# An antibody Fv against a bacterial acyl carrier protein

The target is an acyl carrier protein from Eubacteriales, possibly represented here by a single domain. The site is a largely helical surface on which a hydrophobic patch is bordered by charged residues and short loops. All structures and binding effects described here come from computational prediction, and none has been measured.

Target sequence: MEVWNIITQKIEDIKDVTVPITRESHLYTDLGFDSLAFVSLLFRLEEDFQISFGITEIEQCLQAGRLSELMESKIRERERVRRRP

Starting Fv: VH: DVQLQESGPSLVKPSQTLSLTCSVTGDSSSRNVFSWIRKFPGNRLEYMGYVYLGILINYNPSLKSRISITRDTSKNQYYLDLNSVTTEDTATYYCANNLFAYWGQGTLVTVSA VL: DIVLTQSPATLSVTPGNSVSLSCRASQSVGKQLHWYQQKSHESPRLLIKYGTERESGIPSRFRGRGRGTRFRLSINSVETEDFGMYFCQQLQNSNLTFGGGTKLEIK

Co-folded model of the target and the binder:
């Protein structure tokens, strides 16, 4: 399943979203997130994908598309580490 | 295994500051979401606040004027300060990590003259 | 504030029978609801996260269901170690709240 589809499903699990989710959607202003919803989303993604977000990375991920790009990068990094002998 | 242990005074006088420490031990990436919760007499649980990654902090609005949650990353410890306590702050205080997944054993704090 | 109302306040059951505990939210919390067990003299223990997902190590006799405003925790074939308090918690907004609890006791 594409990372984007996973992220949109997780957003919908947290919020009853009434507008289409696009890559330009701002989690707070467009999708109604508060700080707890954001932290919950990030924590759930860290658990489900076995990845870790850094402080500076999450500050740049208030748009859904940016979060998807960060996720893809983290998954690729995790896969490289797993394959090293 | 992650272990959390609350420590601090068991008795605090009204108007003073309640200060507690949560020590985190064991092999874990538990730096994600760390929380303080308290349980009043009568089994009522109250969320107090959380910190994510050491910097994203949220407090229960009813406590916001008197609560502080901080972290010492070198000691893997989290701190709770609750100012200007009253007898209504008597409770068992818990720390928890992984967004309330793992809880410490709790420490009873009594506020009494 | 989101108020979580748990019912019943006390539930008496004979071991081996099944029970269902209710948690109703005053407004939608999506799937952002967790269930905890707290036995006497113990810390709360996370049982169910996000409405339906069992935490690792939790027996399959515990099942959560629901979304929005109505949630239930089912315990199939209650065992003697299951007696204690059960709390729900919403994580939908920044003022997180817990329900008042259901006491599960032996009949």
């Amino acid at each position: 399943m594409e990372v984007w589809n996973i992220i949109t499903q997780k957003i919908e699990d947290i919020k009853d979203v009434t507008v289409p989710i696009t890559r330009e959607s701002h989690l707070y202003t467009d999708l109604g997130f508060d700080s707890l919803a954001f932290v919950s989303l990030l924590f759930r993604l860290e658990e489900d994908f076995q990845i870790s977000f850094g402080i500076t990375e999450i500050e740049q991920c208030l748009q859904a598309g940016r979060l998807s790009e960060l996720m893809e990068s983290k998954i690729r990094e995790r896969e490289r580490v797993r394959r090293r002998p | 295994d992650v272990q959390l242990q609350e420590s601090g005074p068991s008795l605090v006088k009204p108007s003073q500051t309640l200060s507690l420490t949560c020590s985190v031990t064991g092999d874990s990436s538990s730096r994600n979401v760390f929380s303080w919760i308290r349980k009043f007499p009568g089994n009522r649980l109250e969320y107090m606040g959380y910190v994510y990654l050491g910097i994203l902090i949220n407090y229960n609005p009813s406590l916001k004027s008197r609560i502080s949650i901080t972290r010492d990353t070198s000691k893997n410890q989290y701190y709770l300060d609750l100012n200007s306590v009253t007898t209504e702050d008597t409770a068992t205080y818990y720390c928890a990590n992984n967004l309330f997944a793992y809880w410490g054993q709790g420490t009873l704090v009594t506020v009494s003259a | 504030d989101i108020v979580l109302t748990q019912s019943p306040a006390t539930l008496s059951v004979t071991p081996g029978n099944s029970v269902s505990l209710s948690c109703r939210a005053s407004q939608s919390v999506g799937k952002q609801l967790h269930w905890y067990q707290q036995k006497s003299h113990e810390s709360p223990r996370l049982l169910i996260k996000y409405g339906t997902e069992r935490e690792s190590g939790i027996p399959s006799r515990f099942r959560g269901r629901g979304r929005g405003t109505r949630f239930r925790l089912s315990i199939n074939s209650v065992e003697t170690e299951d007696f204690g308090m059960y709390f729900c918690q919403q994580l939908q907004n920044s003022n997180l709240t817990f329900g008042g609890g259901t006491k599960l006791e032996i009949k």

Binder residues carry the prefix H: for the heavy chain or L: for the light chain, and unprefixed residues belong to the target. Numbering runs sequentially along each chain and follows no antibody scheme.

In the starting model, the heavy chain covers Leu36, Val39, Leu42 and Phe43 and extends to Ile55 and Ile58. The light chain mainly meets the polar border: the stretch from Glu12 to Asp16, the Asp34 and Ser35 pair, and the charges of Arg44 and Glu47. Each candidate is built on, and compared with, the best design so far, called the parent sequence.

## The polar border and the central helix

If L:Y50E + L:Q92L + L:S94N is tested, it is expected to come out behind the parent sequence. L:Glu50 keeps the tyrosine's packing against Arg44 and adds salt bridges to Lys10 and Arg44, while L:Asn94 keeps a backbone hydrogen bond to Asp34. However, L:Leu92 cannot make the glutamine's hydrogen bond to the Ile14 backbone, H:Tyr50 loses its bond to the Leu36 backbone, and L:Lys49 comes near the like charge of Arg44. These costs may outweigh the new salt bridges, although no single replacement can be blamed.

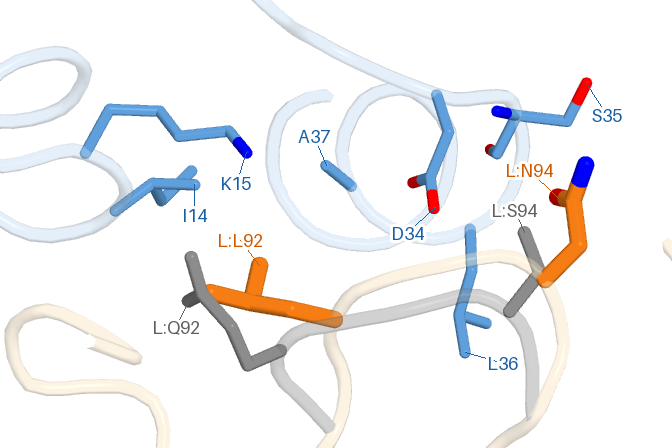
L:S94N and L:Q92L near Ile14, Asp34 and Ser35, with old side chains in gray, new ones in orange and target residues in blue. In every panel, a dashed line is a polar contact in that particular model; only those that persist from model to model count as bonds in the text.

Carrying H:Y50K + H:L56P + L:S94V, the modelled complex appears far less stable than that of the parent sequence. No reliable binding geometry emerges, so only the former contacts offer clues. Lysine puts a charge where H:Tyr50 lies against Leu36 and Val39, valine lacks the hydroxyl that L:Ser94 presents to Asp34 and Ser35, and proline may distort CDR-H2.

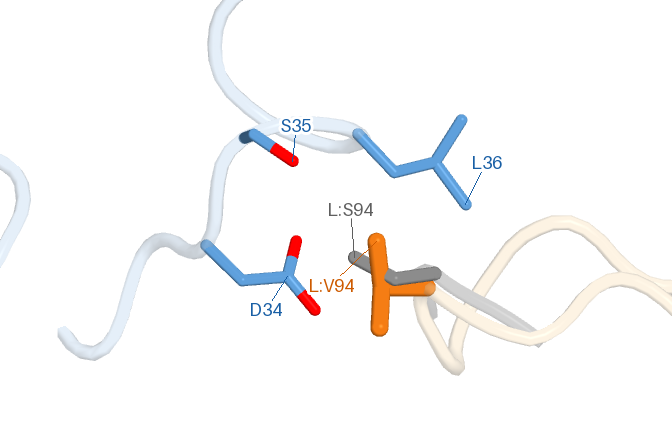
L:S94V beside Asp34, Ser35 and Leu36.

The H:N98Y + L:Y50E + L:L96V change seems to hurt predicted binding. The original residues rest against Phe43, Arg44 and Leu36, respectively, so the replacements alter size or charge all along the central helix. The candidate cannot be placed on the target with confidence, leaving its new contacts unknown.

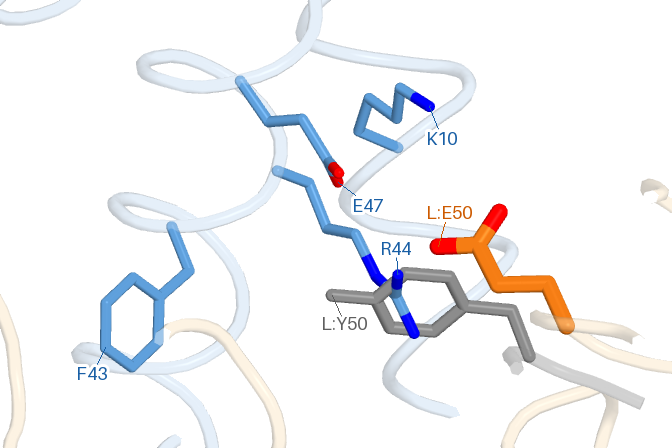
L:Y50E with Lys10, Phe43, Arg44 and Glu47.

The L:Y50V variant's computed affinity sinks below that of the parent sequence. Its geometry is also uncertain, but here a single replacement is responsible. A tyrosine ring offers a broad face to the long side chain of Arg44, and the short, branched valine probably cannot supply the same surface.

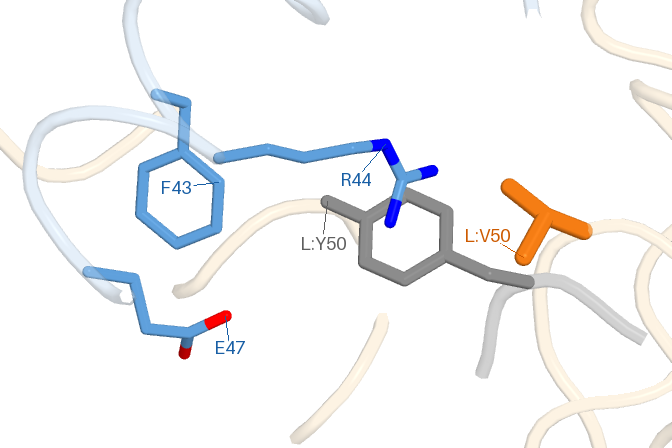
L:Y50V near Phe43, Arg44 and Glu47.

The binder with H:L53G + H:L99Y + L:Y50V is predicted to be a much weaker hit than the parent sequence. Besides repeating the unfavorable valine, it removes the leucine side chain that touches Ile55 and Ile58 and enlarges a residue next to Phe43. No dependable model is available to distinguish these effects, and the starting Fv remains the parent sequence.

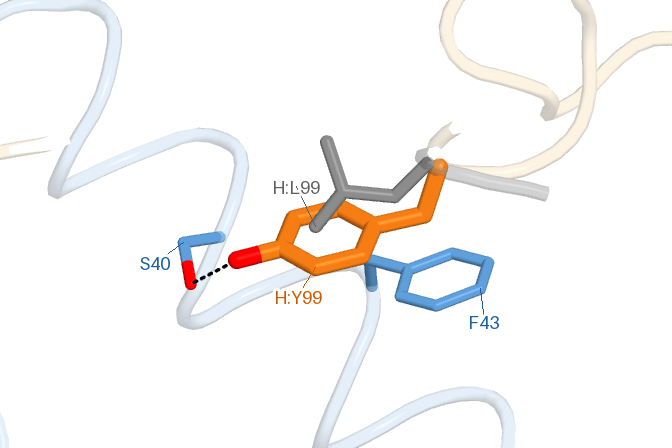
H:L99Y beside Ser40 and Phe43.

## CDR-H2 and the hydrophobic patch

Following H:Y50F + H:Y52H + H:L99Y, the Fv is predicted to bind more strongly, and this candidate becomes the parent sequence. H:Phe50 still covers Leu36 and Val39 but gives up the hydrogen bond to the Leu36 backbone. H:His52 retains the Val39 contact and the hydrogen bond to Glu46, though it no longer lies against Leu42. H:Tyr99 keeps the leucine's contact with Phe43 and adds packing and a hydrogen bond at Ser40. A better fit along the central helix may compensate for the light chain's lost contacts with Asp13 and Asp16.

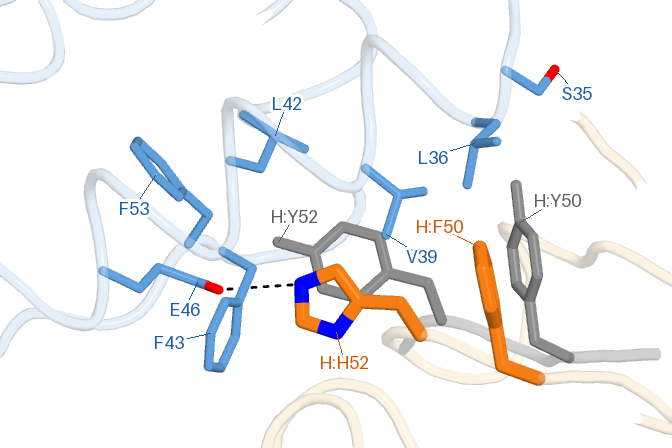
H:Y52H and H:Y50F against Leu36, Val39, Leu42 and Glu46.

If H:L53I + H:Y99L + L:K49Y is tested, the prediction is that it will fall far behind the parent sequence. It removes the ring that meets Ser40 and Phe43, eliminates the charge that pairs with Glu47, and shifts the branching of the side chain next to Ile58. Any of these could contribute, but the complex is too uncertain to show which.

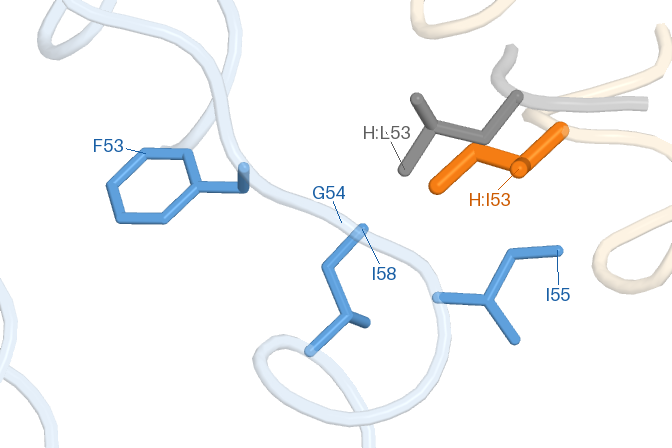
H:L53I near the target's Phe53, Ile55 and Ile58.

Carrying H:F50Y, the computed complex appears far less stable than that of the parent sequence. The restored hydroxyl bonds to Ser35 and the Leu36 backbone, and the ring still covers Leu36 and Val39. Elsewhere, however, H:Val33 loses Phe43, and H:Leu56 loses Val39 and Ile58. Satisfying the hydroxyl may shift the heavy chain at the expense of hydrophobic packing. This reversion isolates the preference for phenylalanine in this background and shows that added hydrogen bonds need not improve a design.

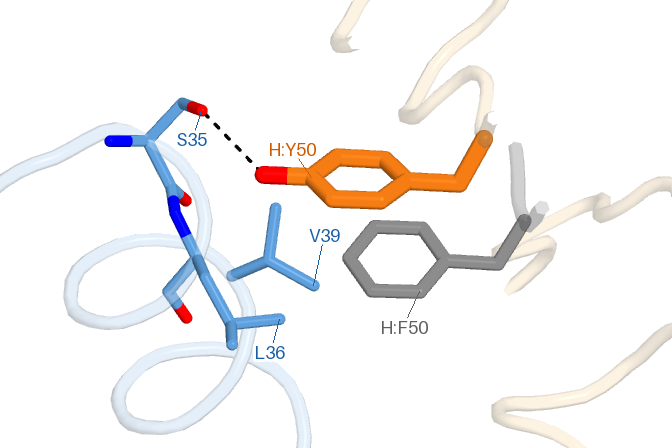
H:F50Y beside Ser35, Leu36 and Val39.

The H:L53Y change seems to weaken modelled binding. Like the leucine, the tyrosine touches Ile58, and it also packs against Glu46 and Phe53, with hydrogen bonds to Glu46 and the Phe53 backbone. These contacts do not explain the decline, although stripping water from the polar groups is one possible cost.

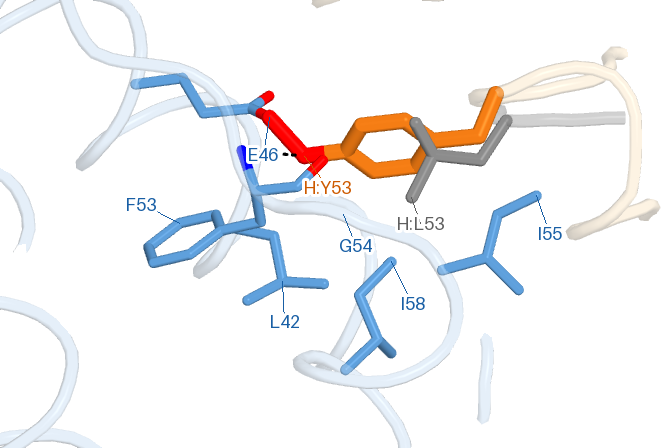
H:L53Y among the target's Glu46, Phe53 and Ile58.

The H:N58L variant's predicted affinity falls below that of the parent sequence. Leucine rests against Leu36, which asparagine only grazes, and contacts appear elsewhere with Ser52, Asp16 and Ile14. Again the contacts do not account for the result. This position may prefer a small polar residue that remains partly hydrated.

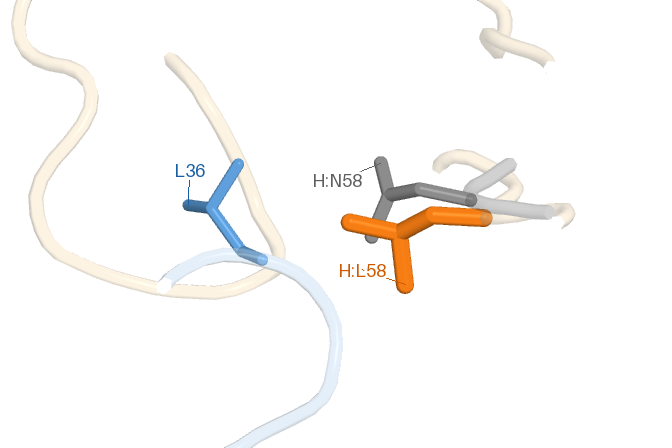
H:N58L next to Leu36.

The binder with H:L56W + L:K49Y + L:L96F is expected to be a much weaker hit than the parent sequence, which is therefore retained. H:Leu56 already fits against Phe38, Val39 and Ile58, and L:Leu96 against Leu36, so larger rings may crowd the patch. The salt bridge from L:Lys49 to Glu47 is also forfeited. There is no trustworthy structure against which to check these explanations.

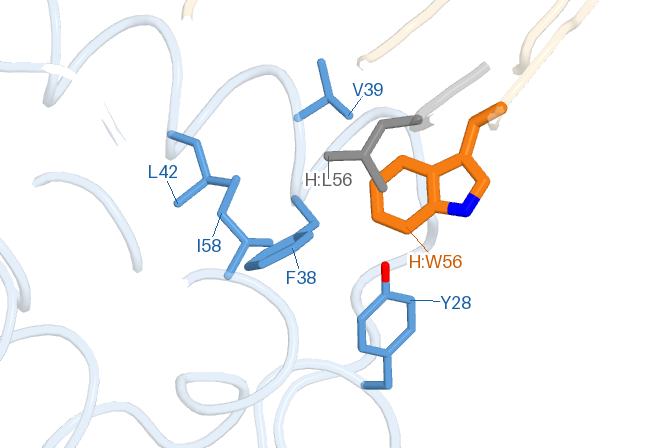
H:L56W with Tyr28, Phe38, Val39, Leu42 and Ile58.

## The light-chain loops and CDR-H3

Following L:S94N, the Fv is predicted to bind more strongly, and the replacement is carried forward. In the parent sequence, L:Ser94 now only brushes Leu36, whereas asparagine packs against Asp34 and bonds to it through its own backbone. Hydrogen bonds also form from H:Asn58 to Ser35 and from L:Ser28 to Asp16, and L:Gln32 settles against Ile14, although L:Lys49 loses its salt bridge to Glu47. Asparagine may seat the Fv better along the polar border. Its presence in the unsuccessful first candidate shows why a combined result cannot condemn each component.

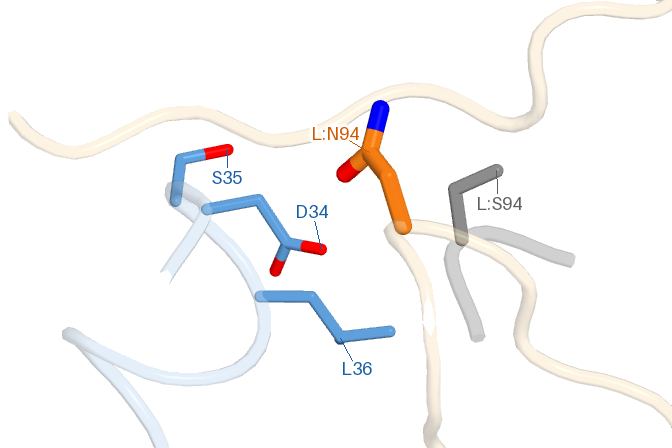
L:S94N beside Asp34, Ser35 and Leu36.

If H:Y99F + L:G30A + L:Q32M is tested, it is expected to come out ahead of the parent sequence, which it now succeeds. H:Phe99 keeps the packing against Ser40 and Phe43. L:Ala30 meets Ile14 and Lys15, where glycine scarcely reaches Asp16, and L:Met32 covers Asp13 as well as Ile14. Nearby, L:Lys31 and L:Arg67 gain hydrogen bonds to the backbones of Asp13 and Glu12. The bonds from H:Tyr99 and L:Gln32 to Ser40 disappear, as does that from H:Asn58 to Ser35. Closer packing around Ile14 plausibly outweighs these losses, but the credit belongs to the combination.

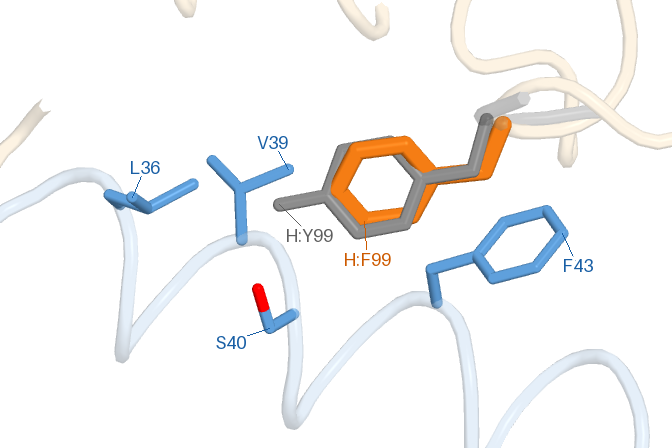
H:Y99F with Leu36, Val39, Ser40 and Phe43.

## CDR-H1 and the rim of the site

Carrying H:R31S + H:V33F + L:Q92Y, the modelled complex appears about as stable as that of the parent sequence, and the candidate is not adopted. Serine gives up the arginine's salt bridge to Glu47, its hydrogen bond to Gln50 and its packing against Glu46 and Ser52. H:Phe33 touches Val39 where valine touches Phe43. L:Tyr92 loses the bond to the Ile14 backbone but engages Lys15 through packing and its own backbone. Either new packing, including that of H:Phe99 against Leu36, offsets the losses, or the arginine contributes less than its contacts suggest.

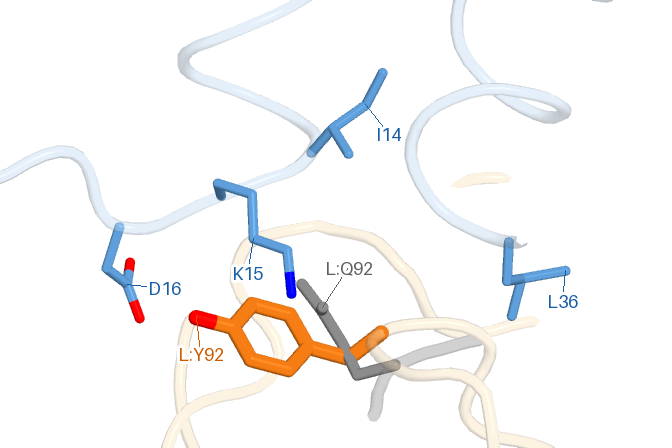
L:Q92Y near Ile14, Lys15, Asp16 and Leu36.

The H:L56S change seems to do little to predicted binding, and leucine is kept. Serine makes only glancing contact with Val39, against which leucine packs. That packing therefore appears dispensable in this background.

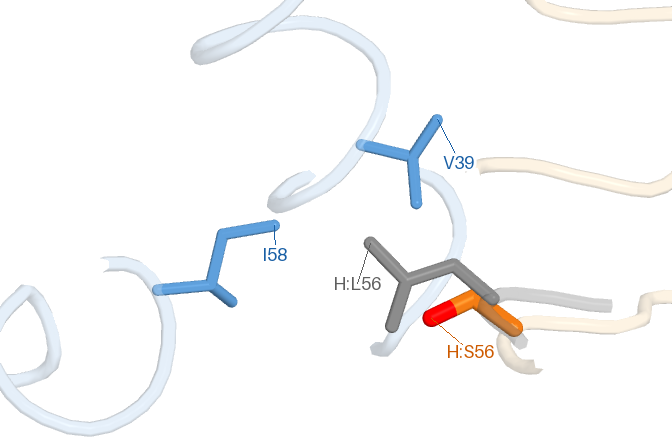
H:L56S near Val39 and Ile58.

The computed affinity of the H:R31M + H:N58Y + L:Y50Q variant sinks far below that of the parent sequence. Methionine keeps none of the arginine's contacts, and H:Tyr58 finds no lasting partner where asparagine skims Ser35 and Leu36. L:Gln50 trades ring packing against Arg44 for a hydrogen bond. L:Lys49 regains Glu47 but approaches the positive Arg44, and L:Asn94 loses its bond to Ser35. The earlier single replacements point toward H:Asn58 and L:Tyr50 as the sensitive positions, though this candidate isolates neither.

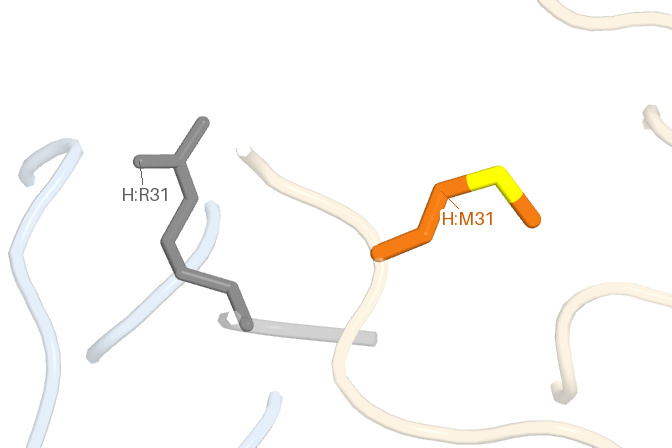
H:R31M, with the old binder superimposed on the new pose and no target residue near enough to be drawn.

The binder with H:R31K + H:L56I + L:Y50H is predicted to be a hit comparable to the parent sequence, which stays in place. Lysine conserves the arginine's charge but only grazes Glu46, and L:Gln92 loses its bond to Lys15. H:Ile56 adds Phe38 to the existing Val39 contact, while L:His50 lies against Arg44 as tyrosine does. This is consistent with a preference for a flat ring beside Arg44, although the accompanying replacements could mask a difference.

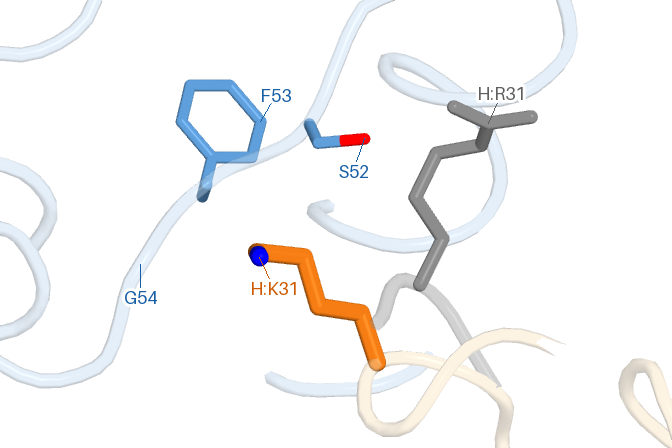
H:R31K near the target's Ser52, Phe53 and Gly54, with the old binder superimposed on the new pose.

## The interface as a whole

The best design carries H:Y50F + H:Y52H + H:L99F + L:G30A + L:Q32M + L:S94N relative to the starting Fv. Its predicted binding is far better than at the start, and its interface is modelled with confidence.

Final Fv: VH: DVQLQESGPSLVKPSQTLSLTCSVTGDSSSRNVFSWIRKFPGNRLEYMGFVHLGILINYNPSLKSRISITRDTSKNQYYLDLNSVTTEDTATYYCANNFFAYWGQGTLVTVSA VL: DIVLTQSPATLSVTPGNSVSLSCRASQSVAKMLHWYQQKSHESPRLLIKYGTERESGIPSRFRGRGRGTRFRLSINSVETEDFGMYFCQQLQNNNLTFGGGTKLEIK

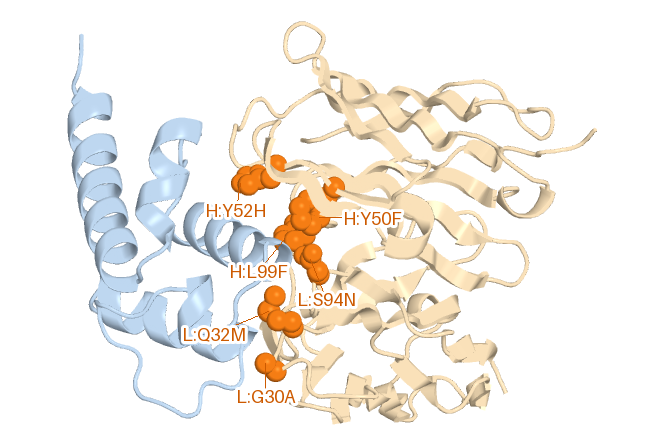
The whole final complex, with the target in pale blue, the binder in pale orange and side chains that differ from the start as orange spheres.

The predictions favor a binder that covers Leu36, Val39 and Phe43 with nonpolar side chains, supplied here by H:Phe50, H:Phe99, H:Val33 and L:Leu96. The evidence is clearest for H:Phe50, where restoring a hydroxyl is very costly. H:His52 links this patch to Glu46, while L:Ala30 and L:Met32 pack around Ile14, but these three and H:Phe99 are supported only in combination. At the polar border, the models favor L:Asn94 against Asp34 and Ser35, and an aromatic residue such as L:Tyr50 against Arg44.

H:Leu56 tolerates a smaller side chain, and H:Arg31 appears replaceable in some combinations. The predictions argue against enlarging H:Leu53 to tyrosine, placing a larger hydrophobic residue at H:Asn58, or removing the ring of L:Tyr50. Above all, they disfavor gaining hydrogen bonds at the expense of packing across the hydrophobic patch.